Biochemist: The target is a carboxymuconolactone decarboxylase family protein from Actinomycetota. Its site spans helices and loops, mixing acidic and hydrophobic side chains.

The target sequence is: MSRLRLLEHDEAPLAARTIYAADGTASALKRSLANAPDILETLLPFLGQIFDEGAVDLTTKELVVVRVSRLNACAYCLASHRPIALESGLPEQHVAAICDERPLDLLPDRERTIVEWVDAYVLDPGGISDELVARVLDHLRDDQLVELAVLIGATALLNHYCTAFDIPAGG

The starting nanobody is: QVQLQESGGGLVQAGGSLRLSCAASGNKLLFKYLGWYRQAPGKEREFVAAITKKGRTNYADSVKGRFTISRDNAKNTVYLQMNSLKPEDTAVYYCASRFFGYWGQGTQVTVSS

This is the structural model for those sequences.
């Protein structure tokens, strides 16, 4: 059970009600955030920007989101993003590989390098080698790498929030 | 309020064509990645096609070559052109902002043999 109130439309402060669909529904994440409408108002536009396609294509972003969510053991985020990763065009065998703690030899070099960098960024950001940064920059421009770094942070924010408060998967 | 409104469904003979529209209103940041999904009676809802704000598309294998997703960003509208329709395409078709969990009410497509 969620450790936070999951506000229904009629329970939510007026400022938060715009995030509910016309039928009054919203995800458990949004219903929990409705407890803090000022945070919700700034957080949702930011999440919309960073999780959508930008300098980095959506498929690569979903690869990163799923990998970060697996590393942080976030059931909510895996349930939400595993289907989106497949829909974005990530092959099913690649989704399976990045969700498991297994060798990533099925991935093309670019994707494998990105996952290696993601793992280092999440697990030991102070220990990322110059060699790994150079390899990642062979595949990505500076603006793309900045975008992915911010995406990792946003994903981890949600991973920790959903896990710490037992936000229910799927709703 | 965020709203997705589908239109363009109907009855069509096998081999025919239909064009579905999905008009989106509300917070524009929530409509950058949009998709079409369908649900036949007694089956789970399935992915059909999706399009990003920049126009990159992806399709389910069952519809590749027959269906085309497109969008008009000025109108916040997404379209699904369905050609060479088959009876197995019969379903309720939903427009969705899947990342944010917003779904339309659906529009019925029925393909007769």
């Amino acid at each position: 059970m969620s450790r936070l109130r999951l506000l229904e439309h009629d329970e939510a402060p007026l400022a938060a009600r715009t995030i509910y669909a016309a039928d009054g529904t919203a995800s458990a994440l949004k219903r929990s955030l409705a407890n803090a409408p000022d945070i919700l108002e700034t957080l949702l536009p930011f999440l919309g920007q960073i999780f959508d396609e930008g300098a980095v294509d959506l498929t690569t972003k979903e690869l990163v989101v799923v990998r970060v969510s697996r590393l942080n053991a976030c059931a909510y985020c895996l349930a939400s993003h595993r289907p989106i990763a497949l829909e974005s065009g990530l092959p099913e065998q690649h989704v399976a590989a990045i969700c498991d703690e297994r060798p990533l030899d099925l991935l093309p070099d670019r994707e494998r390098t990105i996952v290696e960098w993601v793992d280092a960024y999440v697990l030991d950001p102070g220990g990322i080698s110059d060699e790994l940064v150079a390899r990642v920059l062979d595949h990505l421009r500076d603006d793309q790498l900045v975008e992915l770094a911010v995406l990792i942070g946003a994903t981890a924010l949600l991973n920790h929030y959903c896990t710490a408060f037992d936000i229910p998967a799927g709703g | 309020q965020v709203q997705l409104q589908e239109s363009g469904g109907g009855l069509v003979q096998a081999g025919g064509s239909l064009r579905l529209s999905c008009a989106a209103s509300g917070n524009k940041l929530l409509f950058k990645y949009l998709g079409w999904y369908r649900q036949a009676p007694g089956k789970e809802r399935e992915f059909v096609a999706a399009i990003t704000k920049k126009g990159r598309t992806n399709y389910a294998d069952s519809v590749k070559g027959r269906f085309t997703i497109s969008r008009d960003n000025a109108k916040n509208t997404v379209y699904l052109q369905m050609n060479s329709l088959k009876p197995e395409d019969t379903a309720v078709y939903y427009c969705a902002s899947r990342f944010f969990g917003y779904w339309g009410q659906g529009t019925q497509v029925t393909v007769s043999s």

Structural biologist: All structures and changes in binding here are computed, and none is confirmed by experiment. Numbering runs sequentially along each chain, without an antibody scheme.

Biochemist: What happens with Y33G, T52I, N58S and F99Y together?

Structural biologist: They are predicted to weaken binding, so the starting design stays. Originally, binder Tyr33 and Thr52 touch target Leu58, Thr52 and Asn58 hydrogen-bond to target Glu53 and Glu87, and Phe99 meets target Phe51, His81 and Ile84. The mutant has no reliable pose, so no single replacement can be blamed.

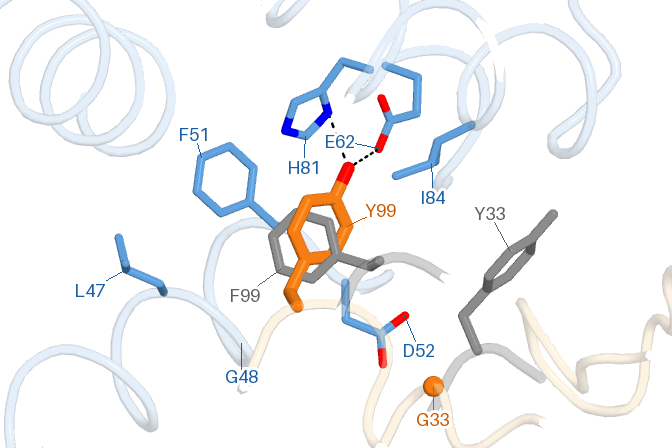
F99Y and Y33G, with old side chains gray, new ones orange, and target residues including Phe51 and Ile84 blue. These views use one predicted model apiece and draw its polar contacts as dashes; the discussion ignores those that don't recur across predictions.

Biochemist: And Y33L, R98N, F100P and Y102N?

Structural biologist: That mutant is less likely to bind, by the model. Its placement is uncertain, but Asn98 lacks the charge for Arg98's salt bridge to target Glu87. Proline might also disturb the backbone hydrogen bond from binder Phe100 to target Lys30.

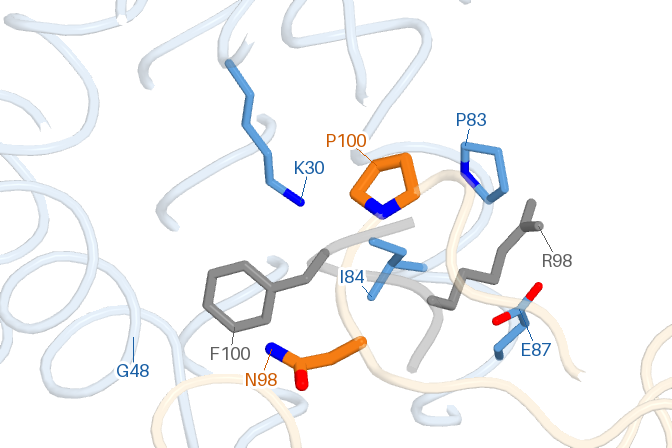
F100P and R98N, laid onto the earlier design's pose, near target Lys30 and Glu87.

Biochemist: What about L29D, in CDR1?

Structural biologist: It is expected to enhance affinity, giving the best design so far. Like leucine, Asp29 rests against target Pro45. Binder Phe99 gains contact with target Asp52, while Asn58 loses target Ser88. These shifts don't clearly explain the gain.

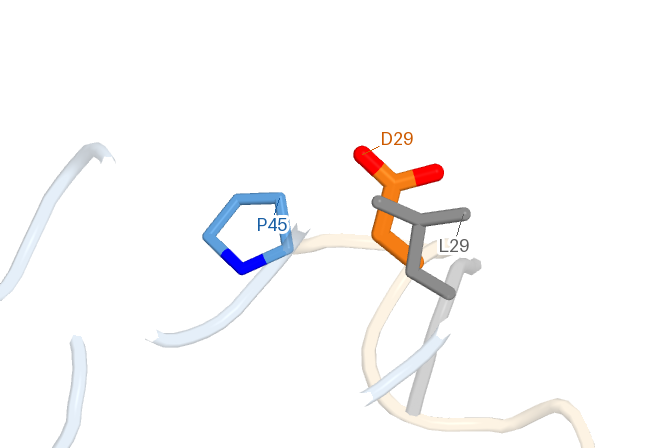
L29D beside target Pro45.

Biochemist: What does adding N58Q in CDR2 do?

Structural biologist: It is predicted to weaken binding greatly and is dropped. Binder Asn58 hydrogen-bonds to the backbone of target Glu87. Glutamine carries the same amide one carbon farther out, perhaps too far, though there is no dependable pose to check.

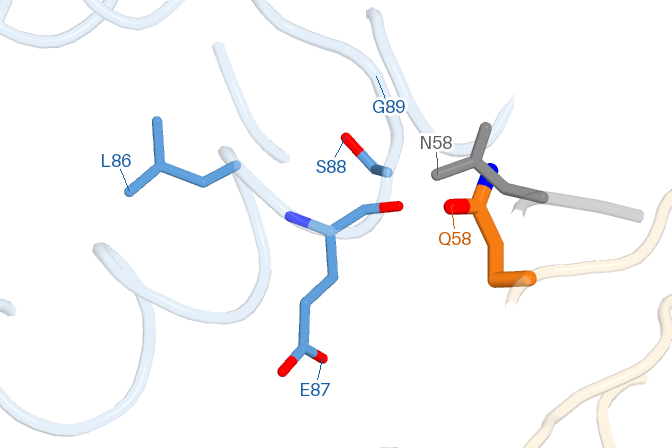
N58Q near target Glu87 and Ser88.

Biochemist: And Y33R with R56S?

Structural biologist: This is expected to be a much stronger binder, and both replacements carry forward. Arg33 keeps tyrosine's contact with target Leu58, adding a salt bridge to target Glu62 and a hydrogen bond to the Phe51 backbone. Its long stem and charged tip seem suited to that mixed surface. Ser56 trades arginine's salt bridge to target Glu53 and bond to Thr59 for a hydrogen bond to Glu53. Neither replacement is tested alone.

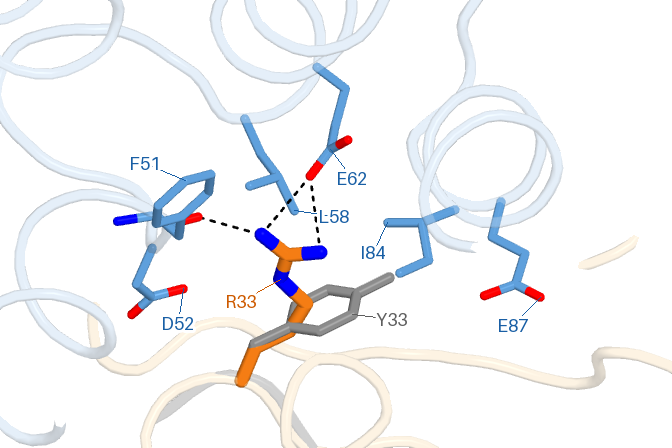
Y33R among target Phe51, Leu58 and Glu62.

Biochemist: How about L30F and R33F?

Structural biologist: The pair is expected to reduce affinity relative to the best design so far. Binder position 30 still touches target Leu44. Phe33 retains target Leu58 but loses the bonds to Glu62 and Phe51, suggesting that packing alone is a poor substitute there.

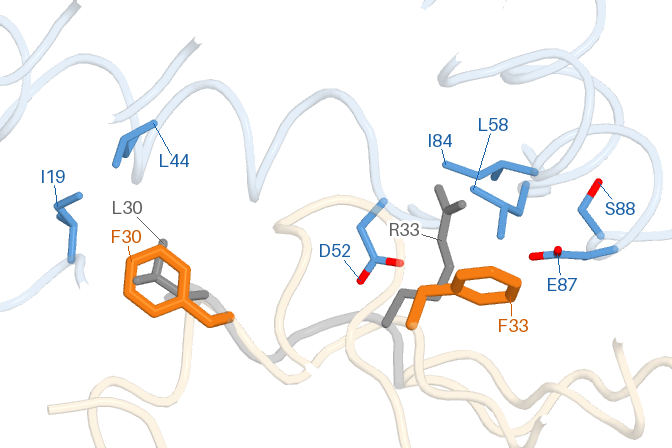
R33F and L30F with target Leu44 and Leu58.

Biochemist: What of K28P and R98I?

Structural biologist: By the model, this mutant is far less likely to bind. Binder position 28 makes no steady contact either way. In CDR3, Ile98 keeps arginine's contact with target Ile84 but loses the salt bridge to Glu87, a plausible cause.

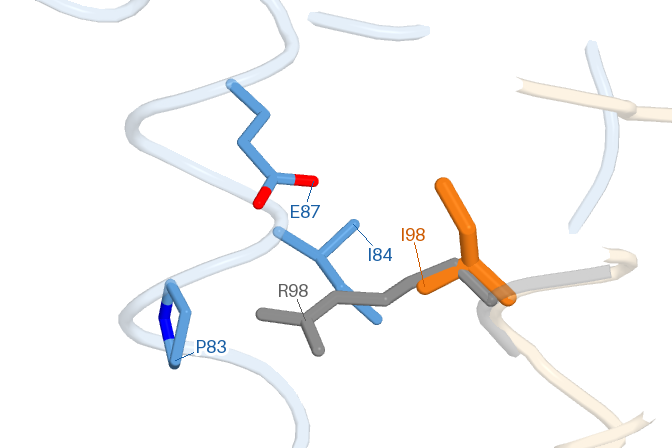
R98I near target Pro83, Ile84 and Glu87.

Biochemist: And L30T, S56Y, R98N and Y102K?

Structural biologist: They are predicted to weaken binding sharply. No convincing pose emerges, but the binder gives up Arg98's charge, Ser56's small hydroxyl side chain beside target Glu53, and the groups with which Leu30 and Tyr102 cover target Leu44 and Ile19.

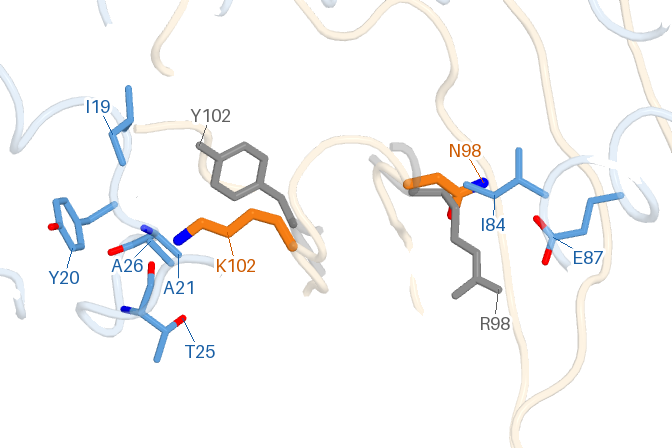
R98N and Y102K, laid onto the earlier design's pose, near target Ile19 and Glu87.

Biochemist: What comes of N58R with F99W?

Structural biologist: A much weaker binder is expected. Arg58 swaps the backbone bond at target Glu87 for one at Ser88, also touching Gly89. Trp99 keeps target Leu47 and Phe51 but exchanges His81 for Leu158, while binder Phe100 loses Leu47. The larger side chains may disturb the fit despite finding new partners.

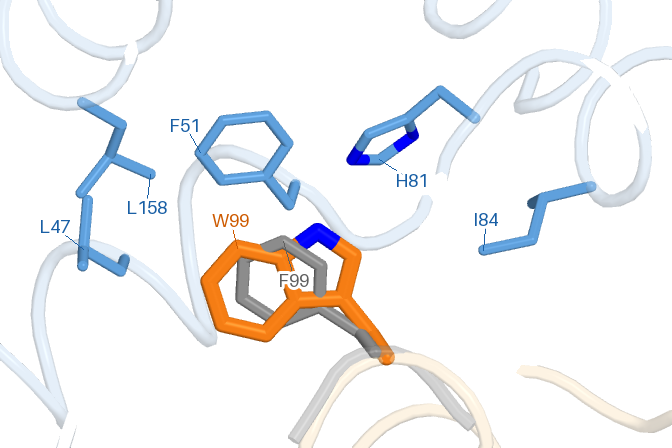
F99W among target Leu47, Phe51, His81 and Leu158.

Biochemist: Suppose the replacements are R33N, T52K, G101W and Y102M?

Structural biologist: They are expected to reduce affinity greatly, and the pose is unresolved. Asn33 cannot form the salt bridge to target Glu62, and Lys52 removes the hydroxyl bonded to target Glu53. Binder Gly101 only grazes target Lys30, so room for tryptophan is unclear, and Met102 lacks tyrosine's hydroxyl and ring.

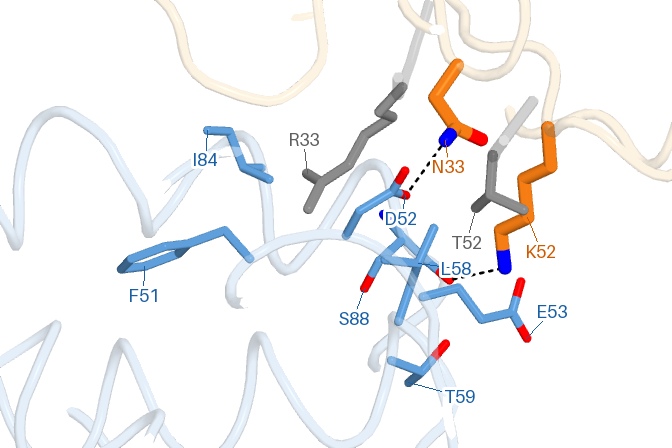
R33N and T52K near target Phe51, Glu53 and Leu58.

Biochemist: And D29I, L30M, K54Y and F99M?

Structural biologist: This mutant is much less likely to bind, by the model. The original residues touch target Pro45, Leu44, Gly54 and the patch around Phe51, respectively. Without a trustworthy pose, contacts cannot explain the loss.

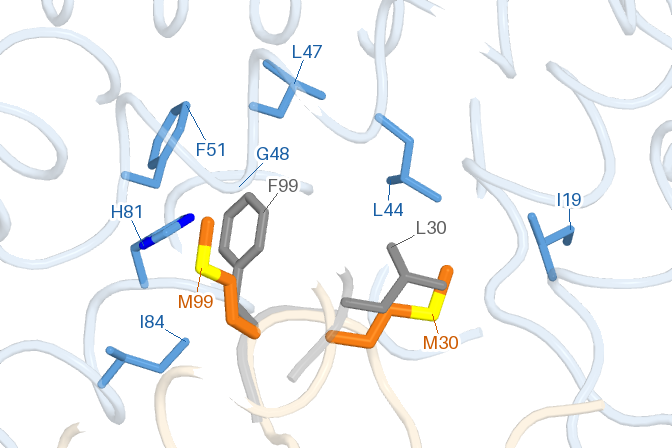
F99M and L30M with target Leu44, Leu47 and Phe51.

Biochemist: What about K28P, T52S, K53S and F99I?

Structural biologist: Together they are predicted to strengthen binding, and all join the best design so far. Ser53 keeps a backbone hydrogen bond to target Asp52 and adds a side-chain bond. Ser52 still bonds to target Glu53 but leaves Leu58. Ile99 holds target Phe51, trading Leu47 and His81 for Ile84, while Pro28 has no lasting contact. Small hydroxyl side chains may suit the acidic loop, but the credit cannot be divided.

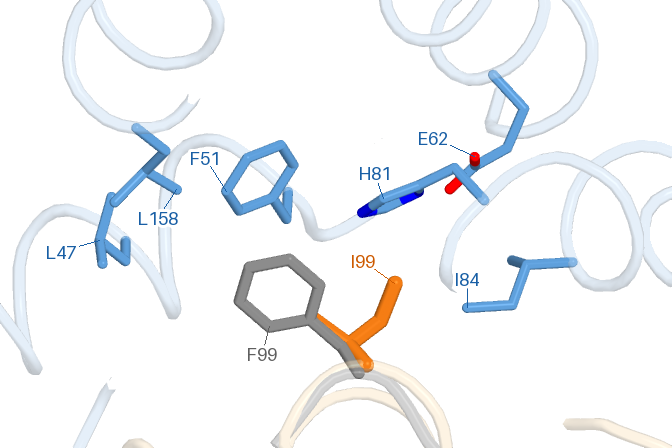
F99I among target Leu47, Phe51, His81 and Ile84.

Biochemist: And T57A?

Structural biologist: Predicted affinity is about unchanged, so Thr57 stays. Neither residue at this CDR2 position steadily touches the target, although binder Phe100 regains target Leu44.

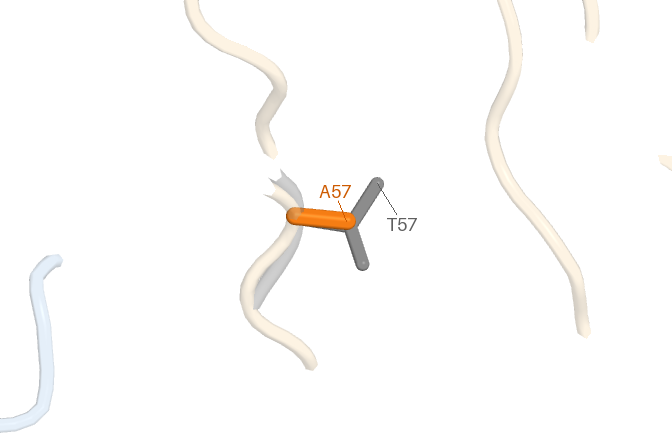
T57A, with no target residue close enough to draw.

Biochemist: How do D29Y, R33S, K54N and Y102D fare?

Structural biologist: They are expected to make a far weaker binder. Tyr29 shifts from target Pro45 to Leu44. Ser33 loses the bonds to target Glu62 and Phe51, and Asn54 loses the one to target Gly54. Asp102 gains a salt bridge with target Lys30 but abandons Ile19, and that new pairing apparently cannot offset the losses.

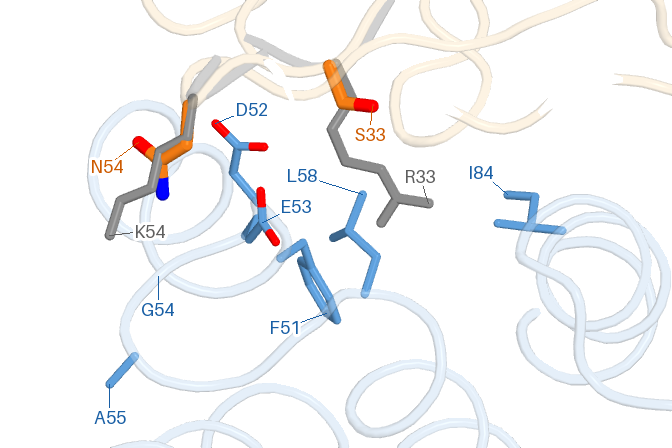
R33S and K54N near target Asp52, Glu53, Gly54 and Leu58.

Biochemist: And L30G, K32Y, S52N and S53G?

Structural biologist: The set is predicted to weaken binding substantially. No reliable pose is found, but the glycines remove side chains that meet target Leu44 and Asp52. Replacing binder Lys32 and Ser52 may further unsettle contacts with target Asp52 and Glu53.

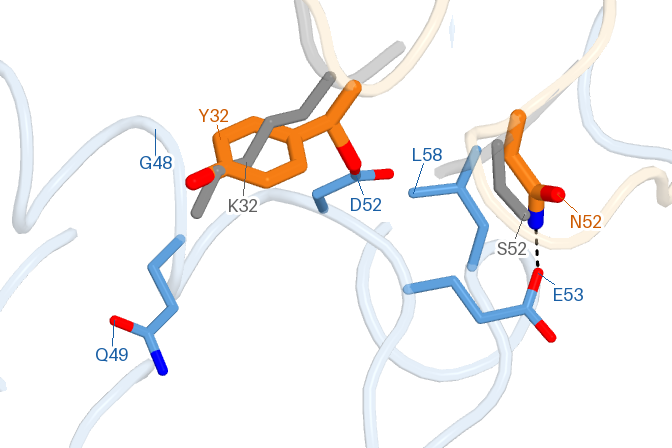
K32Y and S52N near target Gln49, Asp52 and Glu53.

Biochemist: What about S56N with R98A?

Structural biologist: That is expected to reduce affinity greatly. Asn56 still hydrogen-bonds to target Glu53, but Ala98 loses the salt bridge to target Glu87 and scarcely reaches Ile84. Binder Arg33 also loses its hold on target Phe51 and Asp52. Removing Arg98 is the likelier cause, though it is never replaced alone.

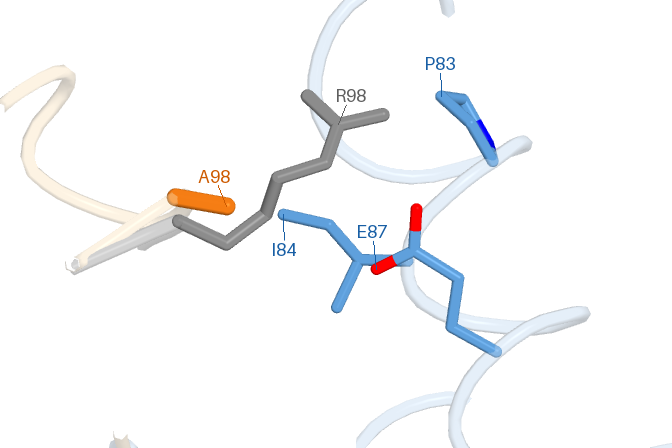
R98A near target Pro83, Ile84 and Glu87.

Biochemist: Which design is best overall?

Structural biologist: The one carrying K28P, L29D, Y33R, T52S, K53S, R56S and F99I. It is expected to be a much stronger binder than the start, and its interface is modelled with confidence.

Its sequence is: QVQLQESGGGLVQAGGSLRLSCAASGNPDLFKRLGWYRQAPGKEREFVAAISSKGSTNYADSVKGRFTISRDNAKNTVYLQMNSLKPEDTAVYYCASRIFGYWGQGTQVTVSS

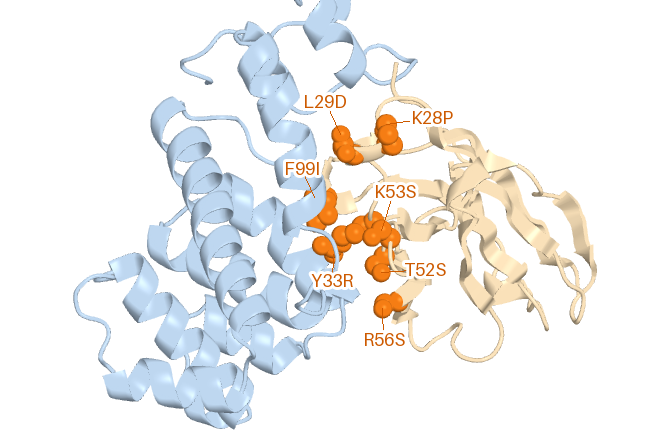
The whole final complex, target pale blue and binder pale orange, with side chains that differ from the start as orange spheres.

Biochemist: So what does this target want from a binder?

Structural biologist: The predictions favor arginines at binder positions 33 and 98, each pairing with a target glutamate, Glu62 or Glu87, while lying against a hydrophobic residue. They favor serines at 52, 53 and 56 along target Asp52 and Glu53, Asn58 at the target Glu87 backbone, and aspartate over leucine at 29. Binder Leu30, Ile99, Phe100 and Tyr102 supply hydrophobic packing.

They disfavor removing either arginine, lengthening residue 58, and combinations that enlarge residue 99 or replace Tyr102. Of these preferences, only Asp29 and Asn58 rest on single replacements; the rest are inferred from combined mutants.